Client: My target is the alpha subunit of bacterial DNA-directed RNA polymerase: MKANFKITAIAETKDFGKFEISPLETGYGLTLGNALRRVLLTSLPGAAVTSILVNGVTHQFTTLQGMKEDIVELVLNLKQVRFAYSGDKPVAASIAATGPAKVKAGDIKVPATVKVINKDLCLATLADKKSSLNVKLEINSGCGYSPAKDRSASQLGEIVLDAAFTPVIRVNYAVEASRVGRSTDLDKLVLEIYTDGSLKPAQALKDAAGILITYFTQVVHPTFAKEEKRAVTVTDDNEVLKLSVEELDLPTRIANALKKGGYAYVKDFSSASREEIAKVKNLGDKSIDIILKKLKNKGIEIK

My starting design is a 77-residue minibinder: MDEEFIRQIEELRRETRKVARLAEELGANEEQRELLRYIQKKFKFFKRVEFEIMRMHVYEEILDNIDYLEFELKESQ

Predicted complex (target, then binder):
Amino acid sequence: MKANFKITAIAETKDFGKFEISPLETGYGLTLGNALRRVLLTSLPGAAVTSILVNGVTHQFTTLQGMKEDIVELVLNLKQVRFAYSGDKPVAASIAATGPAKVKAGDIKVPATVKVINKDLCLATLADKKSSLNVKLEINSGCGYSPAKDRSASQLGEIVLDAAFTPVIRVNYAVEASRVGRSTDLDKLVLEIYTDGSLKPAQALKDAAGILITYFTQVVHPTFAKEEKRAVTVTDDNEVLKLSVEELDLPTRIANALKKGGYAYVKDFSSASREEIAKVKNLGDKSIDIILKKLKNKGIEIK
Amino acid sequence: MDEEFIRQIEELRRETRKVARLAEELGANEEQRELLRYIQKKFKFFKRVEFEIMRMHVYEEILDNIDYLEFELKESQ
């Protein structure tokens, strides 16, 4: 079965696109519609504010004198700001405003690599000349949605925000009957894509399809899971790294020599080479082979 | 506004009112009142959210906070 359908753009602006995809084999309207909708909503990269520091504020459940909105409301407004940014590194941005003023998303000072899309979005209202709002913002790139609860504050007073990275606002689709010649059971997929203007709808559709291709390519050329111990990373969070050398089932003499040589825990081997281990007194080549074998059984390989 | 979104608004309105009544009946402390105000603000925000993915997560967060507040109110007895 070959895919001989065509895609027709019924309408497209910078932030809306309507596409017809036909003819599709029966059932494939739902197959493509469901898959594209989920990937469009969840998997496209974008940029968002991930944390802020508000001068004079140490936590979110408080107020700032002279500002109509409380800090929770400010945070909720900031979640809605849309950015165009294609880099991989965190970006620093800021707000410095004095009243009387409505502070808008366009008032955010960003580097040249970042563009604020919805500049007219109101963030805060400052009542008078005595009122000020000073905020340091961190903008990150990512995919989909990243809840604040899944990230940790890195410094005192930092407010971590839920981040909606995706540029796609909404996706609707419908499957209609299509007739081609004598075939009466074919599908027509009608797809509507709404974006925030940082990504054209046709490009969003193409990018989503590309992601699906990557996943299906992995299914076609699978990597099967193996039953073997995994290589231990250099991080100290791995449970294996916390094991003592006595827990490696080494002969007592070897375990004692390792401890005297500064290797009391499995983590102590994380940066060691065979040559470095060989410098430990009272370890011969056979002992080192035993040590490396036991470490390999725990998923650690020494170079 | 789609039907699922309308149903979610009606559900959140009902559940927010229910936990607010419980908070009054059981005598909420200041921390519990702060959480209730947060729930009410998030619900007001939910009604304005256009992003489908954000709606999904905010909806679940509001219900989680409601369940937690209800649990805390009952434990304070």
């Amino acid at each position: 079965m070959k895919a001989n359908f065509k895609i027709t753009a019924i309408a497209e602006t910078k932030d809306f696109g309507k596409f017809e995809i036909s003819p599709l084999e029966t059932g494939y309207g739902l197959t493509l519609g469901n898959a594209l909708r989920r990937v469009l909503l969840t998997s496209l990269p974008g940029a968002a504010v991930t944390s802020i520091l508000v001068n004079g504020v140490t936590h979110q459940f408080t107020t700032l004198q002279g500002m109509k909105e409380d800090i929770v409301e400010l945070v909720l407004n900031l979640k809605q700001v849309r950015f165009a940014y294609s880099g991989d590194k965190p970006v620093a941005a800021s707000i410095a405003a004095t009243g009387p003023a409505k502070v808008k998303a366009g008032d955010i000072k960003v580097p040249a690599t970042v563009k604020v899309i919805n500049k007219d979005l109101c963030l805060a209202t400052l009542a008078d000349k005595k009122s000020s709002l000073n905020v340091k913002l961190e903008i990150n790139s990512g995919c989909g949605y990243s809840p604040a609860k899944d990230r940790s504050a890195s410094q005192l007073g930092e407010i971590v925000l839920d981040a909606a990275f995706t540029p796609v606002i909404r996706v609707n689709y419908a499957v209609e009957a299509s007739r081609v010649g004598r075939s009466t059971d074919l599908d027509k997929l009608v797809l509507e894509i709404y974006t925030d203007g940082s990504l054209k709808p046709a490009q969003a559709l193409k990018d989503a399809a590309g992601i699906l291709i990557t996943y299906f390519t992995q299914v076609v050329h699978p990597t099967f899971a193996k039953e073997e111990k995994r290589a231990v990373t250099v991080t100290d969070d791995n449970e294996v790294l916390k094991l003592s050398v006595e827990e490696l089932d080494l002969p007592t003499r070897i375990a004692n020599a390792l401890k005297k040589g500064g290797y009391a825990y499995v983590k102590d081997f994380s940066s060691a080479s065979r040559e470095e281990i060989a410098k430990v007194k009272n370890l011969g080549d056979k002992s080192i082979d035993i040590i490396l074998k036991k470490l390999k059984n725990k998923g650690i390989e020494i170079k | 506004m789609d039907e699922e979104f309308i149903r979610q608004i009606e559900e959140l309105r009902r559940e927010t009112r229910k936990v607010a009544r419980l908070a009054e009946e059981l005598g909420a402390n200041e921390e519990q009142r702060e959480l209730l105000r947060y729930i009410q603000k998030k619900f007001k925000f939910f009604k304005r959210v256009e992003f489908e993915i954000m709606r999904m997560h905010v909806y679940e967060e509001i219900l989680d906070n409601i369940d937690y507040l209800e649990f805390e109110l009952k434990e304070s007895q």

How does it sit on the target?

Consultant: All structures and effects here are computed predictions, judged at the interface, rather than measurements. On binder helix 2, Y38 rests on target F61 and V72, and F45 on target L76 and Q80. Binder K41 and K42 form salt bridges with target D70 and D162, respectively. Past a loop, helix 3 pairs E52 with target R37 and gathers I53, M54 and H57 around target Y145.

Client: Call the best design so far the parent. Is the H57N+E61K mutant a better binder than the parent?

Consultant: No, it's predicted to be poorer. Binder position 57 still touches target Y145, while K61 turns a like-charge encounter with target D162 into a salt bridge. That looks favorable, so the contacts don't explain the loss, and neither swap can be blamed alone.

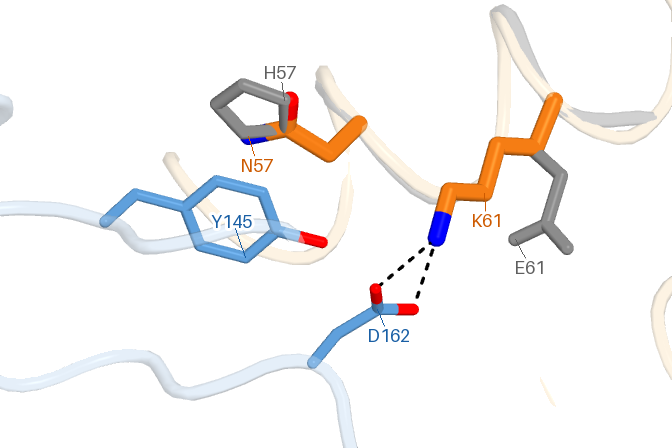
H57N+E61K beside target Y145 and D162, with old side chains gray, new ones orange and target residues blue. Throughout, dashed lines are the polar contacts of just the one model drawn; the text counts only contacts that most of the models share.

Client: Assess whether R48D+E52A damages binding.

Consultant: It doesn't; predicted binding is stable. The binder gives up R48's hydrogen bond to target N77 and E52's contacts with target R37, L41 and R170. Alanine keeps the backbone hydrogen bond to target I169, and binder K41 gains contact with target E73, which may cushion the losses.

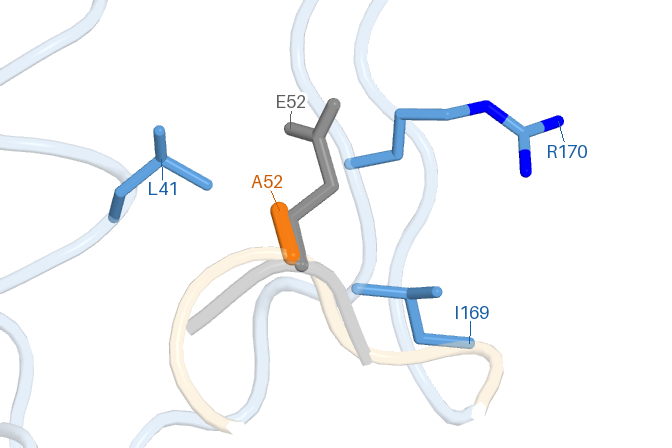
E52A near target L41, I169 and R170.

Client: What does F45N do to binding?

Consultant: It weakens predicted binding. Asparagine still meets target L76 but loses Q80. A small polar side chain probably covers this helical surface less well than a phenyl ring.

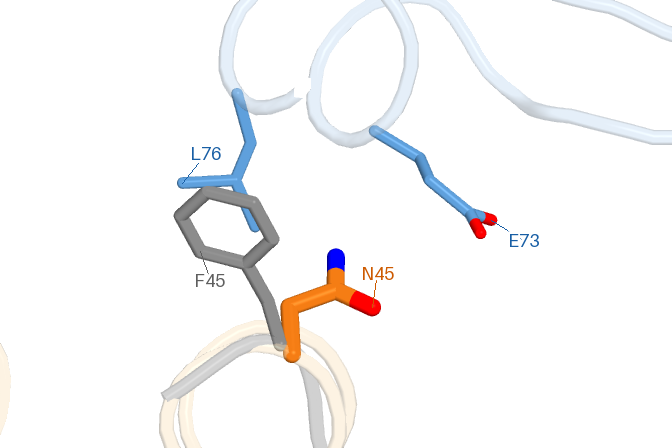
F45N near target E73 and L76.

Client: Following F51W, how does the binder compare with the parent?

Consultant: It's expected to bind comparably. In the binder's loop, F51 lies against target R82, V168 and I169. Tryptophan keeps R82 and I169, and its extra bulk brings no apparent benefit.

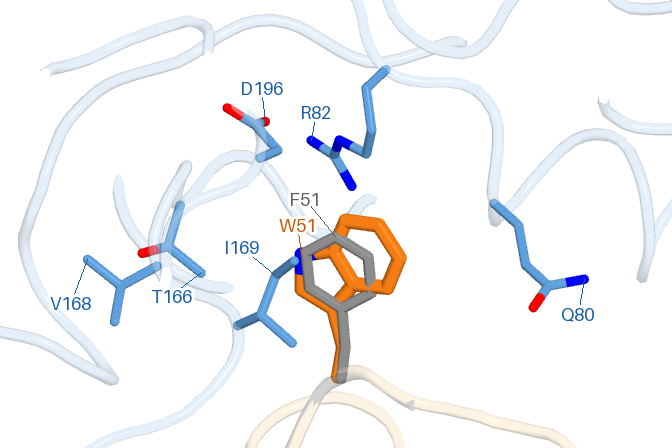
F51W with target residues including R82, V168 and I169.

Client: Is the F51V mutant a better binder than the parent?

Consultant: Yes, it's predicted to be better, and it becomes the parent. Valine keeps only target R82, but binder M54 now reaches target K79 and A164. A smaller, branched loop residue may let helix 3 settle more snugly.

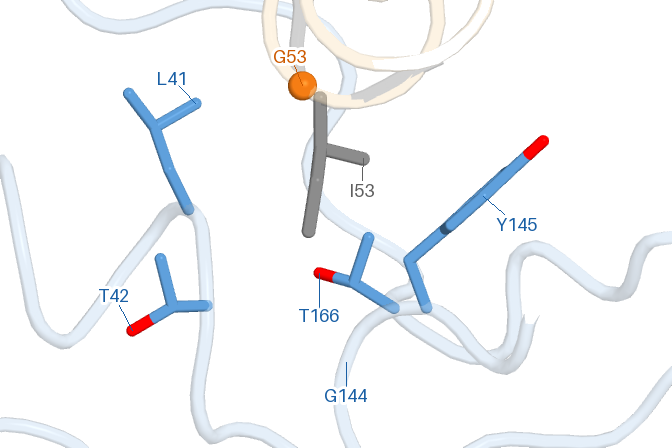
I53G is drawn with target L41, T42, G144, Y145 and T166.

That exchange runs ahead of the order of the mutants, so the complete conversation follows from the beginning.

Client: How does I53G compare?

Consultant: Tested on the starting design, before F51V, it's predicted to be far poorer. Isoleucine sits against target G144 and Y145, whereas the glycine mutant has no reliable placement. Glycine removes that hydrophobic packing and may also loosen helix 3. F51V is therefore the only swap carried forward at this point.

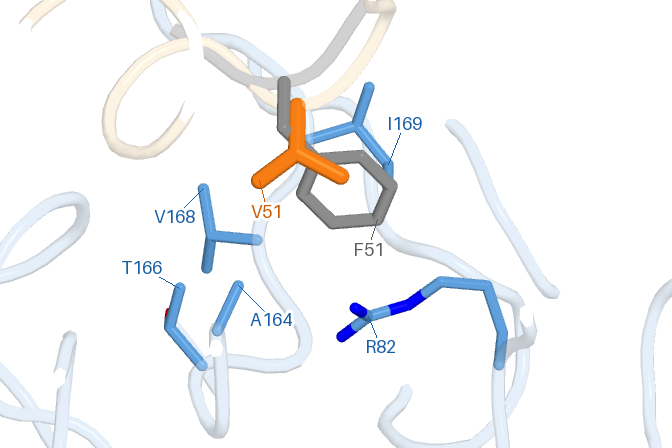
F51V with target R82, A164, T166, V168 and I169.

Client: What does M54F do to binding?

Consultant: It sharply weakens predicted binding. Phenylalanine touches the same target residues as methionine, K79, Y145 and A164, and contacts even appear elsewhere, so they don't explain the drop. Possibly a rigid ring fits badly where a flexible chain can adapt.

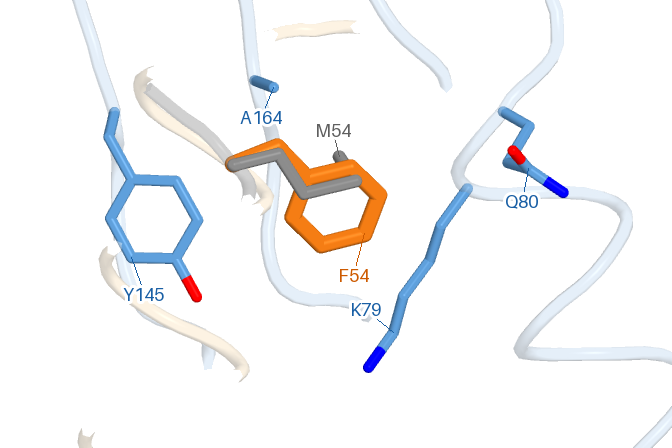
M54F among target K79, Q80, Y145 and A164.

Client: Following E25R+E34M, how does the binder compare with the parent?

Consultant: It's expected to bind better, and both swaps carry forward. Position 25, on binder helix 1, has no lasting target contact before or after. On helix 2, M34 reaches target F61, which glutamate does not. Methionine against an aromatic ring is a plausible gain, though neither swap is tested alone.

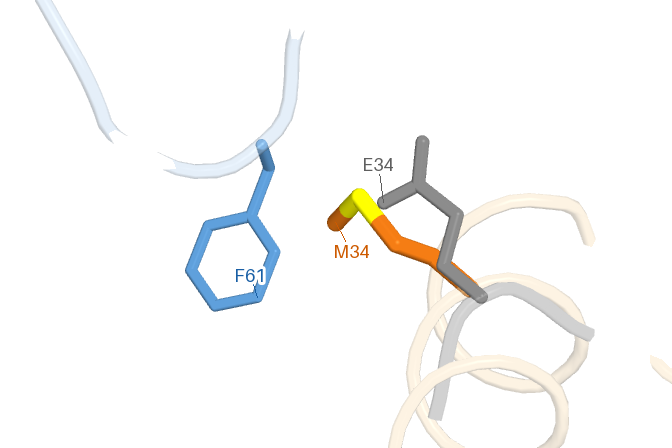
E34M beside target F61.

Client: Is the M56E mutant a better binder than the parent?

Consultant: No, they're predicted to be on par. This helix 3 methionine has no consistent partner, and glutamate only grazes target R37, apparently too little for the opposite charges to matter.

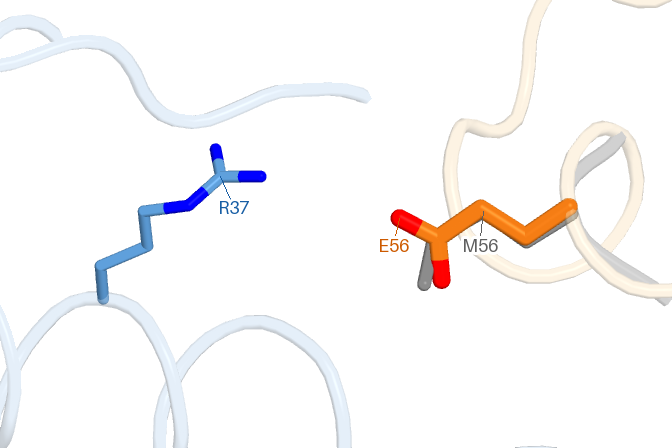
M56E near target R37.

Client: Assess whether K41Y damages binding.

Consultant: It does; modelled binding suffers badly. Lysine's salt bridge to target D70 becomes a hydrogen bond, and its contact with target E73 goes. Tyrosine also leans on target V72, which binder Y38 loses. It probably both sacrifices a useful charge and crowds its neighbor.

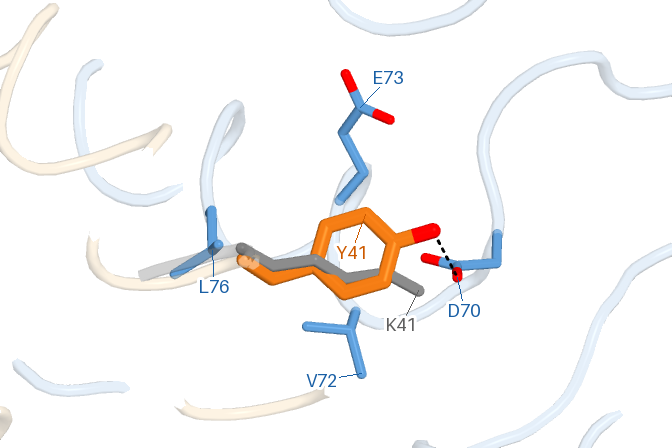
K41Y with target D70, V72, E73 and L76.

Client: What does E50D do to binding?

Consultant: Nothing notable; predicted binding holds steady. This loop residue goes from brushing target I169 to resting against it, with its charge unchanged.

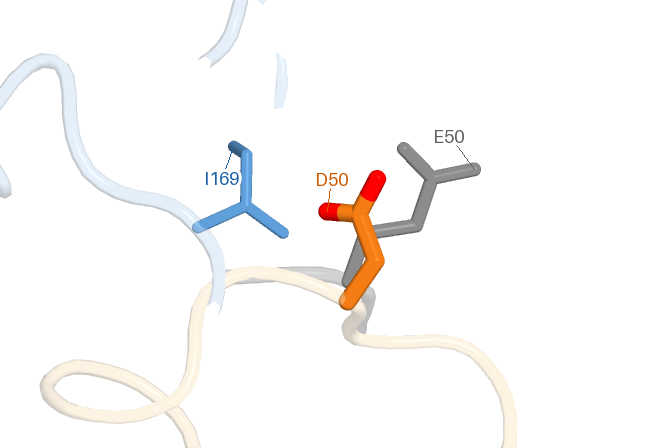
E50D beside target I169.

Client: Following N65F, how does the binder compare with the parent?

Consultant: It's expected to bind comparably. Either side chain on helix 3 lies against target K286, and the ring finds no additional partner.

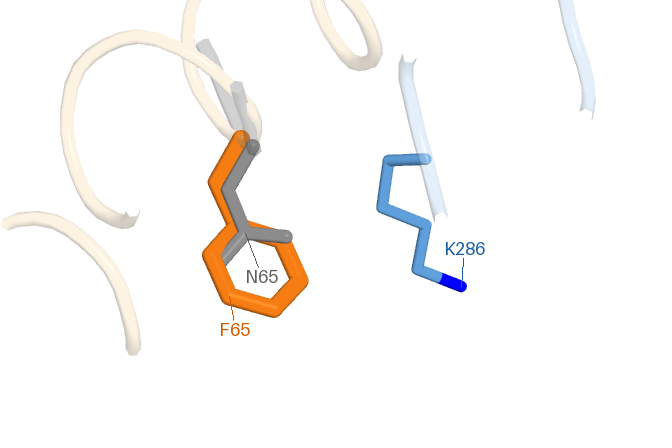
N65F beside target K286.

Client: Is the Y68F mutant a better binder than the parent?

Consultant: No, they're predicted to be level. Without the hydroxyl, this helix 3 residue loses its regular contact with target K286, which suggests that contact contributes little.

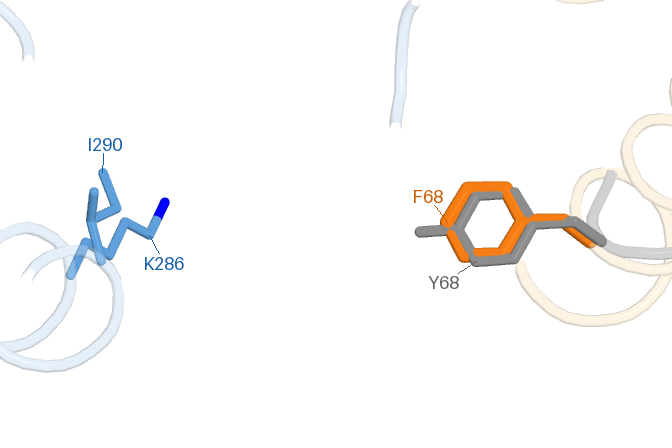
Y68F near target K286 and I290.

Client: Assess whether I66V damages binding.

Consultant: It doesn't; computed binding is stable. Neither residue at this helix 3 position consistently touches the target, so trimming it changes little.

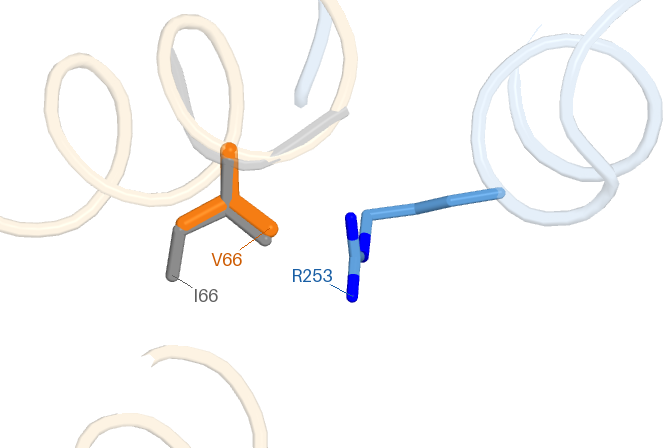
I66V with target R253.

Client: What does K42L do to binding?

Consultant: It strengthens predicted binding, and this mutant becomes the parent. Before the swap, the helix 2 lysine sits close to target K79, another positive charge. Leucine only skims target L76, so relief of repulsion is a likelier reason than new packing.

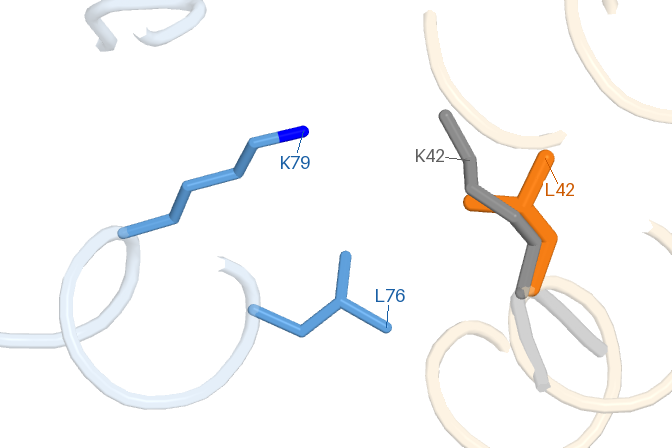
K42L near target L76 and K79.

Client: Following F45R, how does the binder compare with the parent?

Consultant: It's expected to bind far worse. The parent's ring spans target L76, K79 and Q80, while arginine keeps only L76. Binder K41 also loses target E73, and binder R48 loses target N77. A positive charge near target K79 may compound the lost packing.

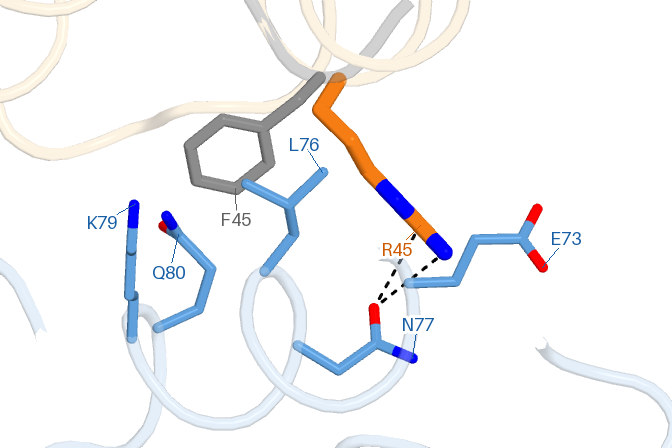
F45R with target E73, L76, N77, K79 and Q80.

Client: Is the F45L mutant a better binder than the parent?

Consultant: No, it's predicted to be far poorer. Leucine retains target L76 and Q80 but misses K79. Taken with asparagine and arginine, this suggests that the site needs the ring's broad, flat shape, and that hydrophobicity alone is not enough.

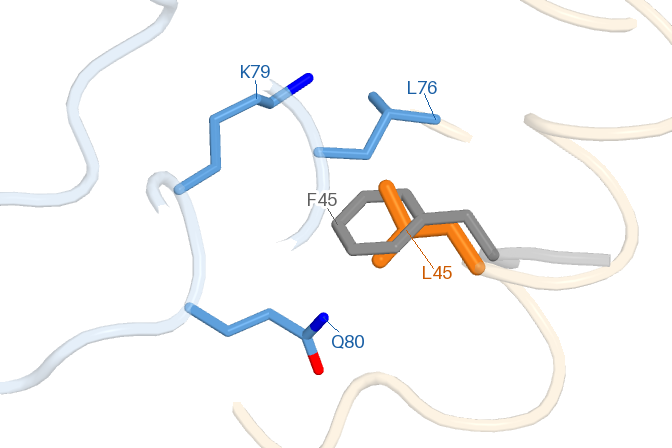
F45L beside target L76, K79 and Q80.

Client: Which design comes out best overall?

Consultant: The one carrying E25R+E34M+K42L+F51V: MDEEFIRQIEELRRETRKVARLAERLGANEEQRMLLRYIQKLFKFFKRVEVEIMRMHVYEEILDNIDYLEFELKESQ

It's predicted to bind far better than the start, with a confidently modelled interface. Its footprint is also wider: binder E15 and D67 form salt bridges with target R253, binder D64 hydrogen-bonds to target K286 and S287, and binder F71 lies on target I290, K293 and K294.

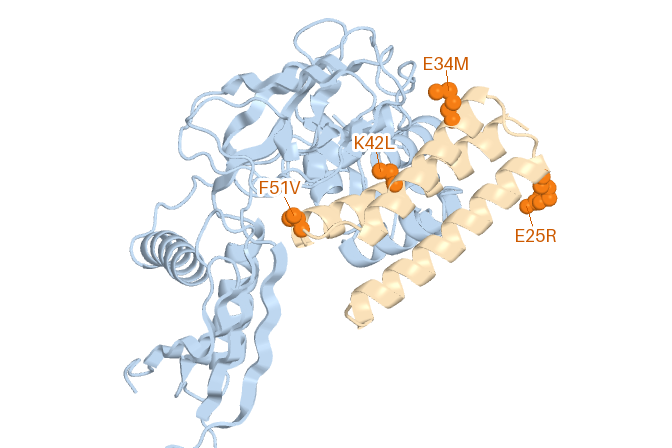
The final complex, with the target pale blue, the binder pale orange and side chains that differ from the start as orange spheres.

Client: What does this target want from a binder?

Consultant: On binder helix 2, the predictions favor phenylalanine at 45 across target L76, K79 and Q80, lysine at 41 against target D70, and uncharged leucine at 42. Methionine at 34 on target F61 looks useful, though it is only seen together with binder R25. In the loop, they favor compact valine at 51 over an aromatic. On helix 3, they favor isoleucine at 53 and flexible methionine at 54, both against target Y145.

Binder positions 48, 50, 52, 56, 65, 66 and 68 tolerate the swaps tried, without predicted gain. The predictions argue against replacing the binder's ring at 45, stripping 53 to glycine, putting the tested aromatics at 41 or 54, or assuming that a new salt bridge, as in H57N+E61K, guarantees an improvement.